The target is a DUF6894 family protein from an unclassified Bradyrhizobium, and the sequence here may be just one domain of it. The site combines a helical face bearing aromatic and acidic side chains with neighboring strands and an acidic loop.

Target sequence: MARYFFHSKNGKVTLDEEGLELADIDAVREEAYFFGRETVWATPVSEFWAGESQSVWVTDGPNATGETILRLELSATSSP

The binder is a 112-residue nanobody, numbered sequentially along its chain rather than by an antibody scheme.

Starting sequence: EVQLVESGGGLVQAGGSLRLSCVASGITLKLRMMAWYRQPPGNERDWVATIFRESITYADSVKGRFTVSRDNAKNTLYLQMNSLEPEDTATYYCWDIRTEIWGQGTLVTVSS

This is the structural model for those sequences.
């Protein structure tokens, strides 16, 4: 068990101060996958297409301090 | 096994207030996108509100009267309903968007 901190950027950076206790790296990966999905779902469609990329990342310290354990990045491009 | 249990429904007079609870087990609510829905008698389920981290959105029909909150220590989602109207009569459900699991519902009846 260790405490991990989940952050997001979807035009605005939101940092995690509280964190979440998780058993192992597999638990961290699963939580990050769903957190990333739900972060995209929470982004209005107009804002999603206005930005270059969206990301979520996990650190071992609050407010994005410490080491980055993993990062998910989503970018979207469209042709005219 | 994921389980959501709503409680706190009952009969209340118009203008009154009521607080609903949704206790979760098998999941941790802190990082979850959760929603409240309601189903008026003889009608389809209507969206009431959605919470994700600090972001809360409400249906126009309840905005300013209903407030969602979450107690992470108790793993419980709340719906505070104020200024209740007869049109608010419904069975209220909490919903975990990630697993698509619904609670069993709690009936709220608002009398005039």
């Amino acid at each position: 068990m260790a405490r991990y901190f989940f952050h997001s950027k979807n035009g605005k950076v939101t940092l995690d101060e509280e964190g979440l206790e998780l058993a192992d790296i597999d638990a961290v990966r699963e939580e990050a996958y769903f957190f990333g999905r739900e972060t995209v779902w929470a982004t209005p469609v107009s804002e999603f297409w206005a930005g270059e990329s969206q990301s979520v990342w996990v650190t071992d310290g609050p407010n994005a301090t410490g080491e980055t354990i993993l990062r998910l990045e989503l970018s979207a491009t469209s042709s005219p | 096994e994921v389980q959501l249990v709503e409680s706190g429904g009952g009969l209340v007079q118009a203008g009154g207030s009521l607080r609903l609870s949704c206790v979760a087990s098998g999941i941790t609510l802190k990082l979850r996108m959760m929603a409240w829905y309601r189903q008026p008698p003889g009608n389809e389920r209507d969206w009431v509100a959605t919470i994700f981290r600090e972001s809360i959105t409400y249906a126009d029909s309840v905005k300013g009267r209903f407030t969602v909150s979450r107690d992470n220590a108790k793993n419980t989602l709340y719906l505070q309903m104020n200024s209740l109207e007869p049109e608010d009569t419904a069975t209220y459900y909490c919903w975990d968007i990630r697993t698509e699991i619904w609670g069993q519902g709690t009936l709220v009846t608002v009398s005039s």

All structures and binding effects here come from computation, with nothing measured. Each mutant is built on, and compared with, the best design so far, called the reference. Mutations are always in the binder.

At the start, the binder's CDR1 reaches the target's loop through Lys30 and its helical face through Leu31 and Met33. Phe52 and Arg53 in CDR2 lie against the target's Phe35, while Ile97 and Arg98 in CDR3 meet its Trp41 and Phe34, respectively.

Introducing asparagine in place of Lys30 and methionine in place of Arg98 decreases the predicted affinity. In the reference, Lys30 forms salt bridges with the target's Asp16 and Glu18, and Arg98 with its Glu31 and Glu38. Neutral side chains cannot make these pairings, which may be why the mutant has no reliable pose.

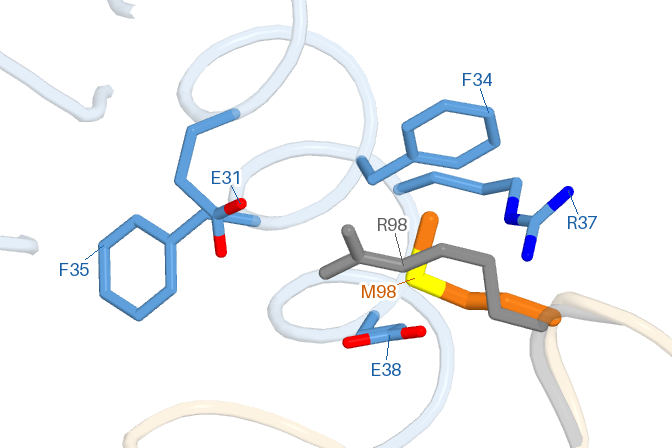
Methionine in place of Arg98, laid onto the reference pose near the target's Glu31, Phe34 and Glu38, with the old side chain gray, the new one orange and target residues blue. The close-ups each come from a single predicted structure, whose polar contacts are dashed; some don't hold up in repeat predictions, and the text doesn't count them.

Arginine in place of Leu31, glutamate in place of Arg32 and tyrosine in place of Phe52 likely make a looser binder. Leu31 rests on the target's Phe6 and Glu31, and Phe52 on its Phe35, Glu38, Thr39 and Ala42. Polar groups may be costly to bury there, and Glu32 would put a negative charge near the target's Glu38. The placement is too uncertain to check either idea.

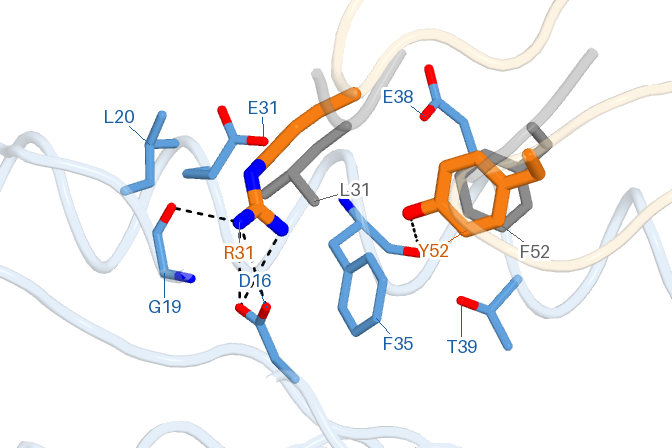
Arginine in place of Leu31 and tyrosine in place of Phe52, with the target's Leu20, Glu31, Phe35 and Thr39.

What methionine in place of Lys30 and phenylalanine in place of Met33 produce is weaker predicted binding, without a dependable pose. The first removes the charge facing the target's acidic loop. The second puts a rigid ring where a flexible chain fits against the target's Glu38, Trp41 and Ala42, possibly crowding them.

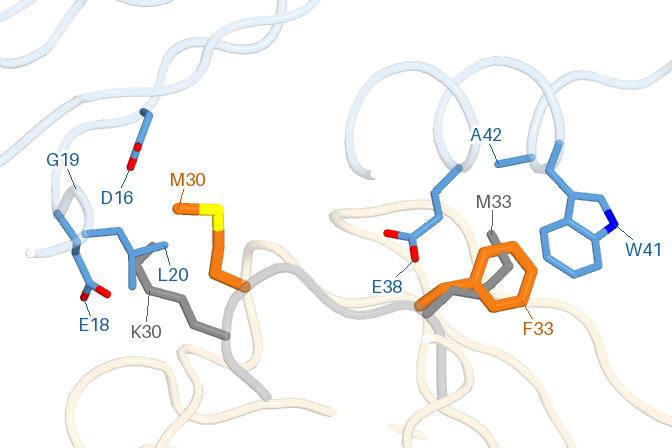
Phenylalanine in place of Met33 and methionine in place of Lys30, with the target's Asp16, Glu18, Glu38 and Trp41.

Introducing tyrosine in place of Leu31, methionine in place of Arg53 and isoleucine in place of Arg98 lowers the computed affinity. Tyrosine is bulkier than leucine, methionine cannot copy Arg53's hydrogen bond to the backbone of the target's Phe6, and isoleucine forms no salt bridges. With three changes and no settled pose, none can be singled out.

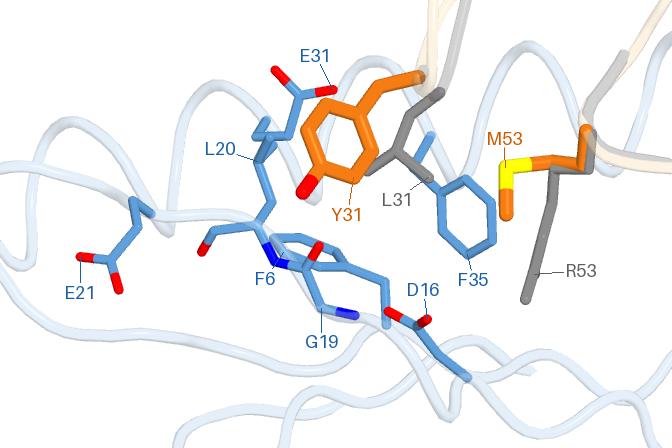
Tyrosine in place of Leu31 and methionine in place of Arg53, laid onto the reference pose near the target's Phe6, Glu31 and Phe35.

Asparagine in place of both Leu31 and Arg32, with tryptophan in place of Arg98, likely loosens binding, and the docking is again uncertain. Asparagine is a poor partner for the target's Phe6. Tryptophan could in principle lie against the target's Phe34, but offers no charge to the glutamates beside it.

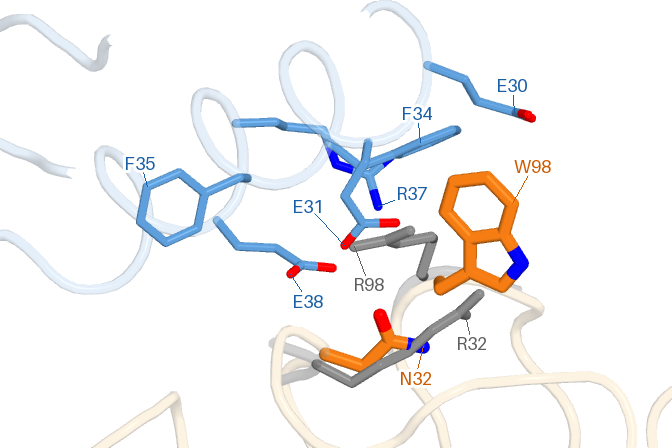
Tryptophan in place of Arg98 and asparagine in place of Arg32, overlaid on the reference pose by the target's Glu31, Phe34 and Glu38.

What histidine in place of Lys30 and glutamine in place of Ser55 produce is much tighter predicted binding. His30 gives up lysine's salt bridges but hydrogen-bonds to the target's Asp16 and Gly19 backbone while still lying against Glu18. Ser55 has no lasting contact, whereas the longer Gln55 reaches the target's Ala42 and hydrogen-bonds to its backbone. Either may supply the gain, and the loop evidently does not require a salt bridge. This mutant becomes the reference.

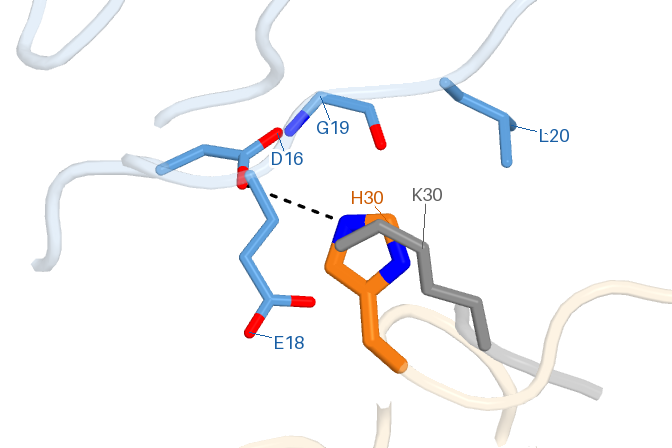
Histidine in place of Lys30, beside the target's Asp16, Glu18 and Gly19.

Introducing histidine in place of Arg32, leucine in place of Met33 and methionine in place of Arg53 increases the predicted affinity. His32, like the arginine, only grazes the target's Glu38. Leu33 keeps methionine's contacts with the target's Glu38 and Trp41, and adds one with Ala42 and a hydrogen bond from its own backbone to Glu38. Met53 adds the target's Asp16 to the Thr14 and Phe35 that arginine touches. Snugger packing may explain the gain, and all three mutations carry forward. Notice that Met53 also appears in an earlier, weaker mutant, so companions matter.

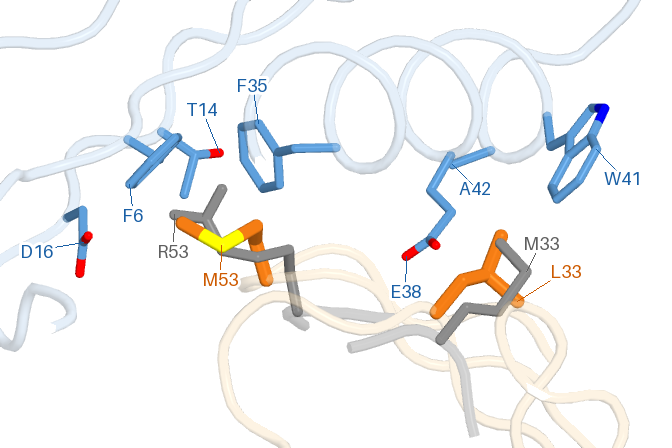
Methionine in place of Arg53 and leucine in place of Met33, with the target's Thr14, Asp16, Phe35, Glu38 and Trp41.

Leucine in place of Phe52 and threonine in place of Ile56 likely make the binder neither tighter nor looser. Leu52 loses the ring's contact with the target's Glu38 but still covers Phe35, Thr39 and Ala42, suggesting that an aromatic is unnecessary. Position 56 has no persistent contact either way. The reference stays.

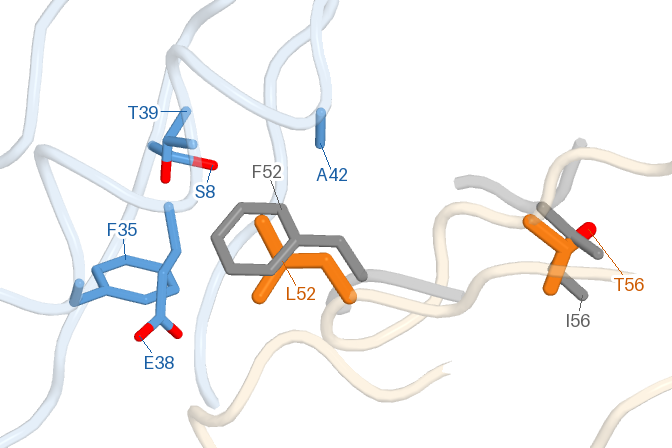
Leucine in place of Phe52 and threonine in place of Ile56, with the target's Phe35, Thr39 and Ala42.

What leucine in place of Phe52 and glycine in place of Glu54 produce is essentially unaltered predicted binding. Leu52 sits as in the previous mutant. Glycine gives up most of Glu54's contact with the target's Thr14, but the binder's Gln55 now hydrogen-bonds to that threonine, perhaps compensating. Neither mutation is kept here.

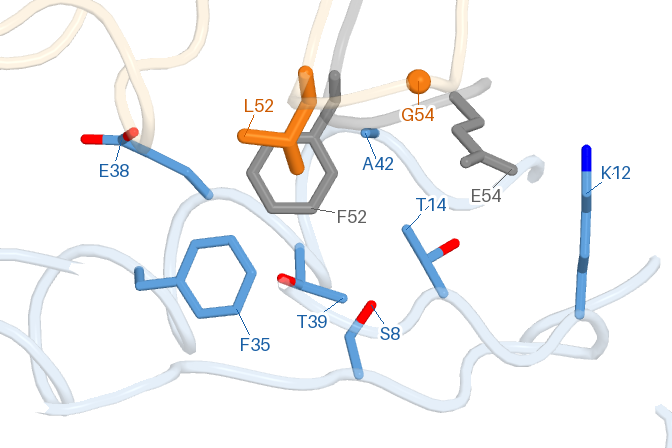
Leucine in place of Phe52 and glycine in place of Glu54, with the target's Thr14, Phe35 and Thr39.

Introducing phenylalanine in place of Leu31, tyrosine in place of Glu54 and histidine in place of Arg98 sharply decreases the predicted affinity, leaving no trustworthy pose. Leu31 nestles among the target's Phe6, Leu20, Glu31 and Phe35, where a ring may not fit. Tyr54 adds bulk by the target's Thr14, and the short, mostly neutral histidine is unlikely to reproduce arginine's salt bridges.

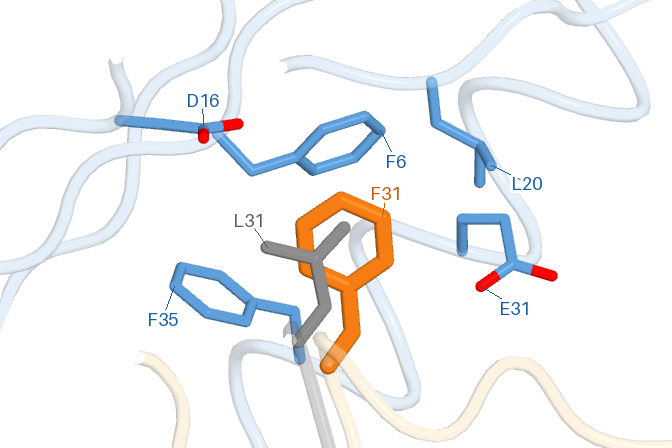
Phenylalanine in place of Leu31, among the target's Phe6, Leu20, Glu31 and Phe35.

Leucine in place of Phe52, glycine in place of Glu54 and aspartate in place of Glu100 likely make a tighter binder. Leu52 again covers the target's Phe35, Thr39 and Ala42, and Gln55 bonds to its Thr14. Since the first two mutations together are neutral, Asp100 appears to tip the balance. Yet neither acid at position 100 steadily touches the target, so the contacts do not explain the gain. This mutant is the new reference.

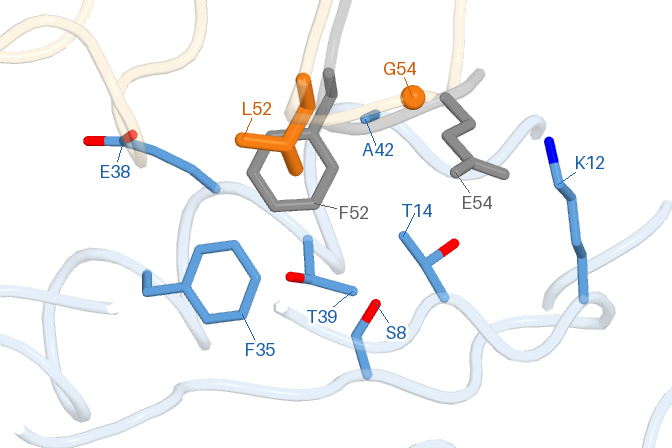
Leucine in place of Phe52 and glycine in place of Glu54, near the target's Thr14, Phe35 and Ala42.

What valine in place of His30, phenylalanine in place of Leu31 and isoleucine in place of Met53 produce is much weaker predicted binding, with no clear placement. Valine cannot supply histidine's hydrogen bond to the target's Asp16, and Phe31 may again be too bulky. Isoleucine, branched near the backbone, may not follow methionine's path across the target's Thr14, Asp16 and Phe35.

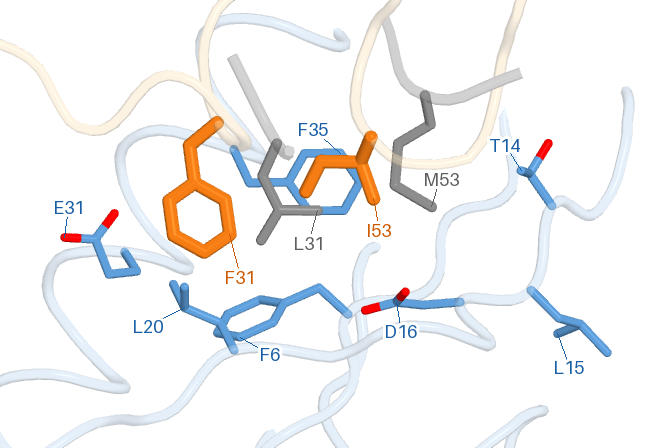
Phenylalanine in place of Leu31 and isoleucine in place of Met53, with the target's Phe6, Thr14, Asp16 and Phe35.

Introducing valine in place of Leu33, isoleucine in place of Leu52 and leucine in place of Ile97 greatly lowers the computed affinity. Val33 keeps leucine's contacts, Ile52 loses the target's Ala42, and Leu97 touches the target's Glu38 as well as Trp41. Elsewhere, the binder's Thr28 leaves the target's Leu20, and Gln55 loses a hydrogen bond to the target's Asn10. These modest changes only partly explain so large a drop, but they suggest that shape matters even among similar nonpolar residues.

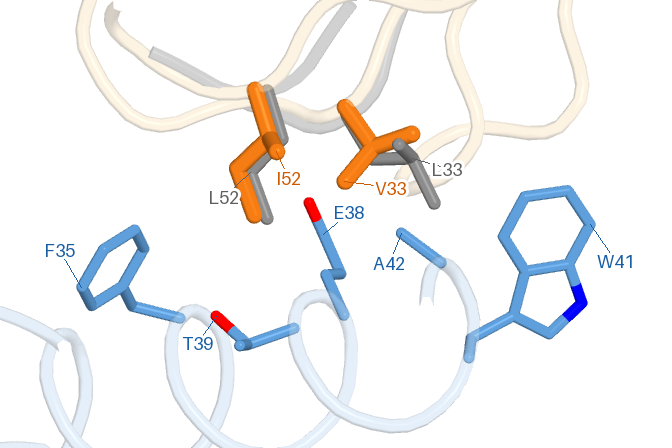
Isoleucine in place of Leu52 and valine in place of Leu33, with the target's Phe35, Glu38, Trp41 and Ala42.

Phenylalanine in place of Leu52, tryptophan in place of Ile97 and valine in place of Arg98 likely make a far looser binder, with no convincing pose. Earlier references accommodate Phe52, so suspicion falls on CDR3. There tryptophan may crowd the target's Trp41, and valine cannot pair with its Glu31 and Glu38.

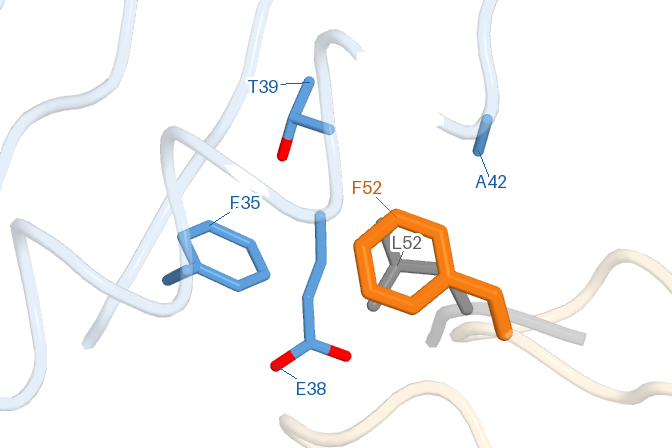
Phenylalanine in place of Leu52, by the target's Phe35, Glu38, Thr39 and Ala42.

What aspartate in place of Leu52, valine in place of Ile97 and lysine in place of Arg98 produce is far weaker predicted binding. Aspartate brings charge to a largely nonpolar patch, and valine offers the target's Trp41 less surface. Lysine stays positive but lacks arginine's broad, forked tip for spanning two glutamates. No firm pose emerges, and the companion mutations leave open whether lysine alone would serve.

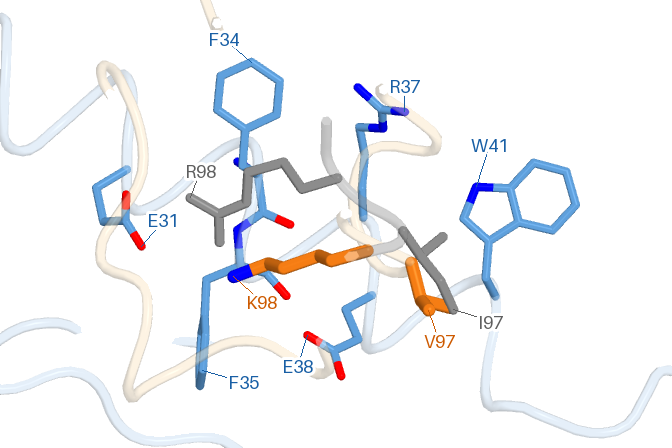
Lysine in place of Arg98 and valine in place of Ile97, with the target's Glu31, Phe34, Glu38 and Trp41.

Introducing phenylalanine in place of Leu52, valine in place of Gly54 and asparagine in place of Arg98 markedly decreases the predicted affinity and leaves the pose unresolved. Valine may constrain CDR2 near the target's Thr14, although that position tolerates glutamate. The loss of Arg98's salt bridges to a short, neutral amide seems the likelier cause.

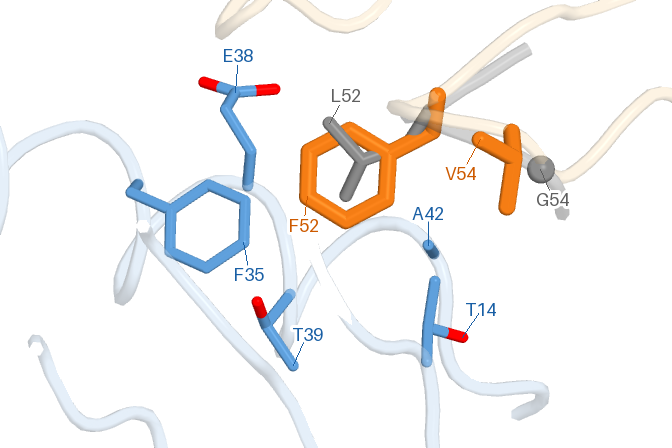
Phenylalanine in place of Leu52 and valine in place of Gly54, with the target's Thr14, Phe35 and Thr39.

Tyrosine in place of Leu33, methionine in place of Gly54 and leucine in place of Gln55 likely make the binder much looser. The pose shifts: Tyr33 abandons the target's Glu38 and Trp41 for Phe34, Phe35 and a hydrogen bond to Glu31. Met54 meets the target's Asp16 and Glu18, while His30 loses its hold on Asp16. Leu55 touches the target's Thr14 but cannot make glutamine's hydrogen bonds to it and Asn10. The new contacts, even a salt bridge from the binder's Arg70 to the target's Glu18, apparently do not repay the losses.

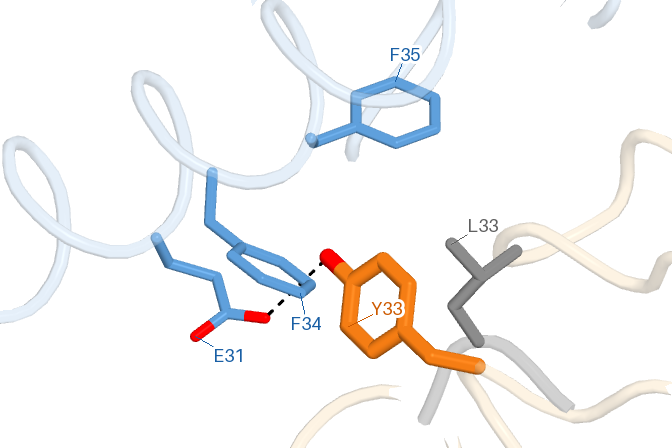
Tyrosine in place of Leu33, with the reference laid onto the mutant's pose near the target's Glu31, Phe34 and Phe35.

What isoleucine in place of Leu31, asparagine in place of Leu52 and leucine in place of Arg98 produce is much weaker computed binding, again with doubtful placement. Isoleucine changes the shape presented to the target's Phe6, asparagine puts a polar group by its Phe35, and leucine leaves its Glu31 and Glu38 without their positive partner. Any of these could contribute.

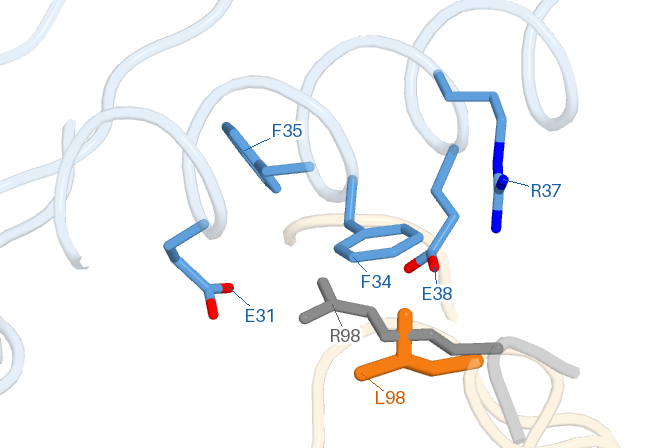
Leucine in place of Arg98, laid onto the reference pose among the target's Glu31, Phe34 and Glu38.

The best design overall is therefore the reference carrying His30, His32, Leu33, Leu52, Met53, Gly54, Gln55 and Asp100. It is predicted to bind far more tightly than the start, with a confidently modelled interface.

Final sequence: EVQLVESGGGLVQAGGSLRLSCVASGITLHLHLMAWYRQPPGNERDWVATILMGQITYADSVKGRFTVSRDNAKNTLYLQMNSLEPEDTATYYCWDIRTDIWGQGTLVTVSS

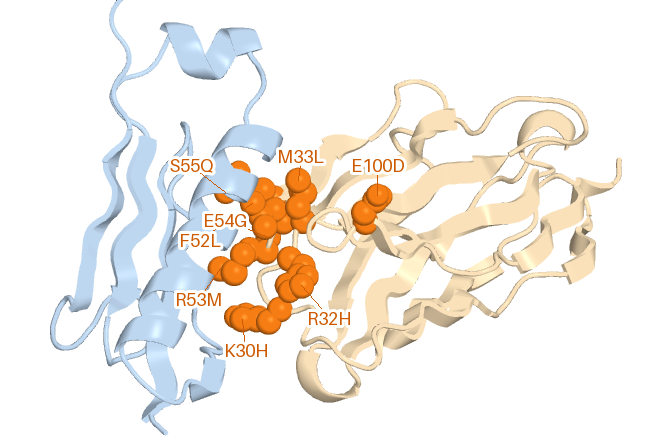
The final complex, with the target pale blue, the binder pale orange and side chains that differ from the start as orange spheres.

Because the mutations come in groups, this target's preferences are inferences. On its helical face, the predictions favor arginine at binder position 98, pairing with the target's Glu31 and Glu38 and lying against Phe34. They also favor leucine at 31 against the target's Phe6 and Phe35. Every mutant that changes either position loses a reliable pose. Around these, they favor moderate nonpolar side chains: leucine at 33 and isoleucine at 97 against the target's Trp41, leucine or phenylalanine at 52 over its Phe35, Thr39 and Ala42, and methionine at 53 between its Phe35 and loop.

Along that loop, the predictions favor hydrogen-bonding residues, with histidine at binder position 30 for the target's Asp16 and glutamine at 55 for its Asn10 and Thr14. Aspartate at 100 seems to help for reasons unknown. They argue against losing Arg98, putting aromatic rings at 31 or 33, placing polar groups at 31 or 52, using nonpolar residues at 30 or 55, and assuming that leucine, isoleucine and valine are interchangeable.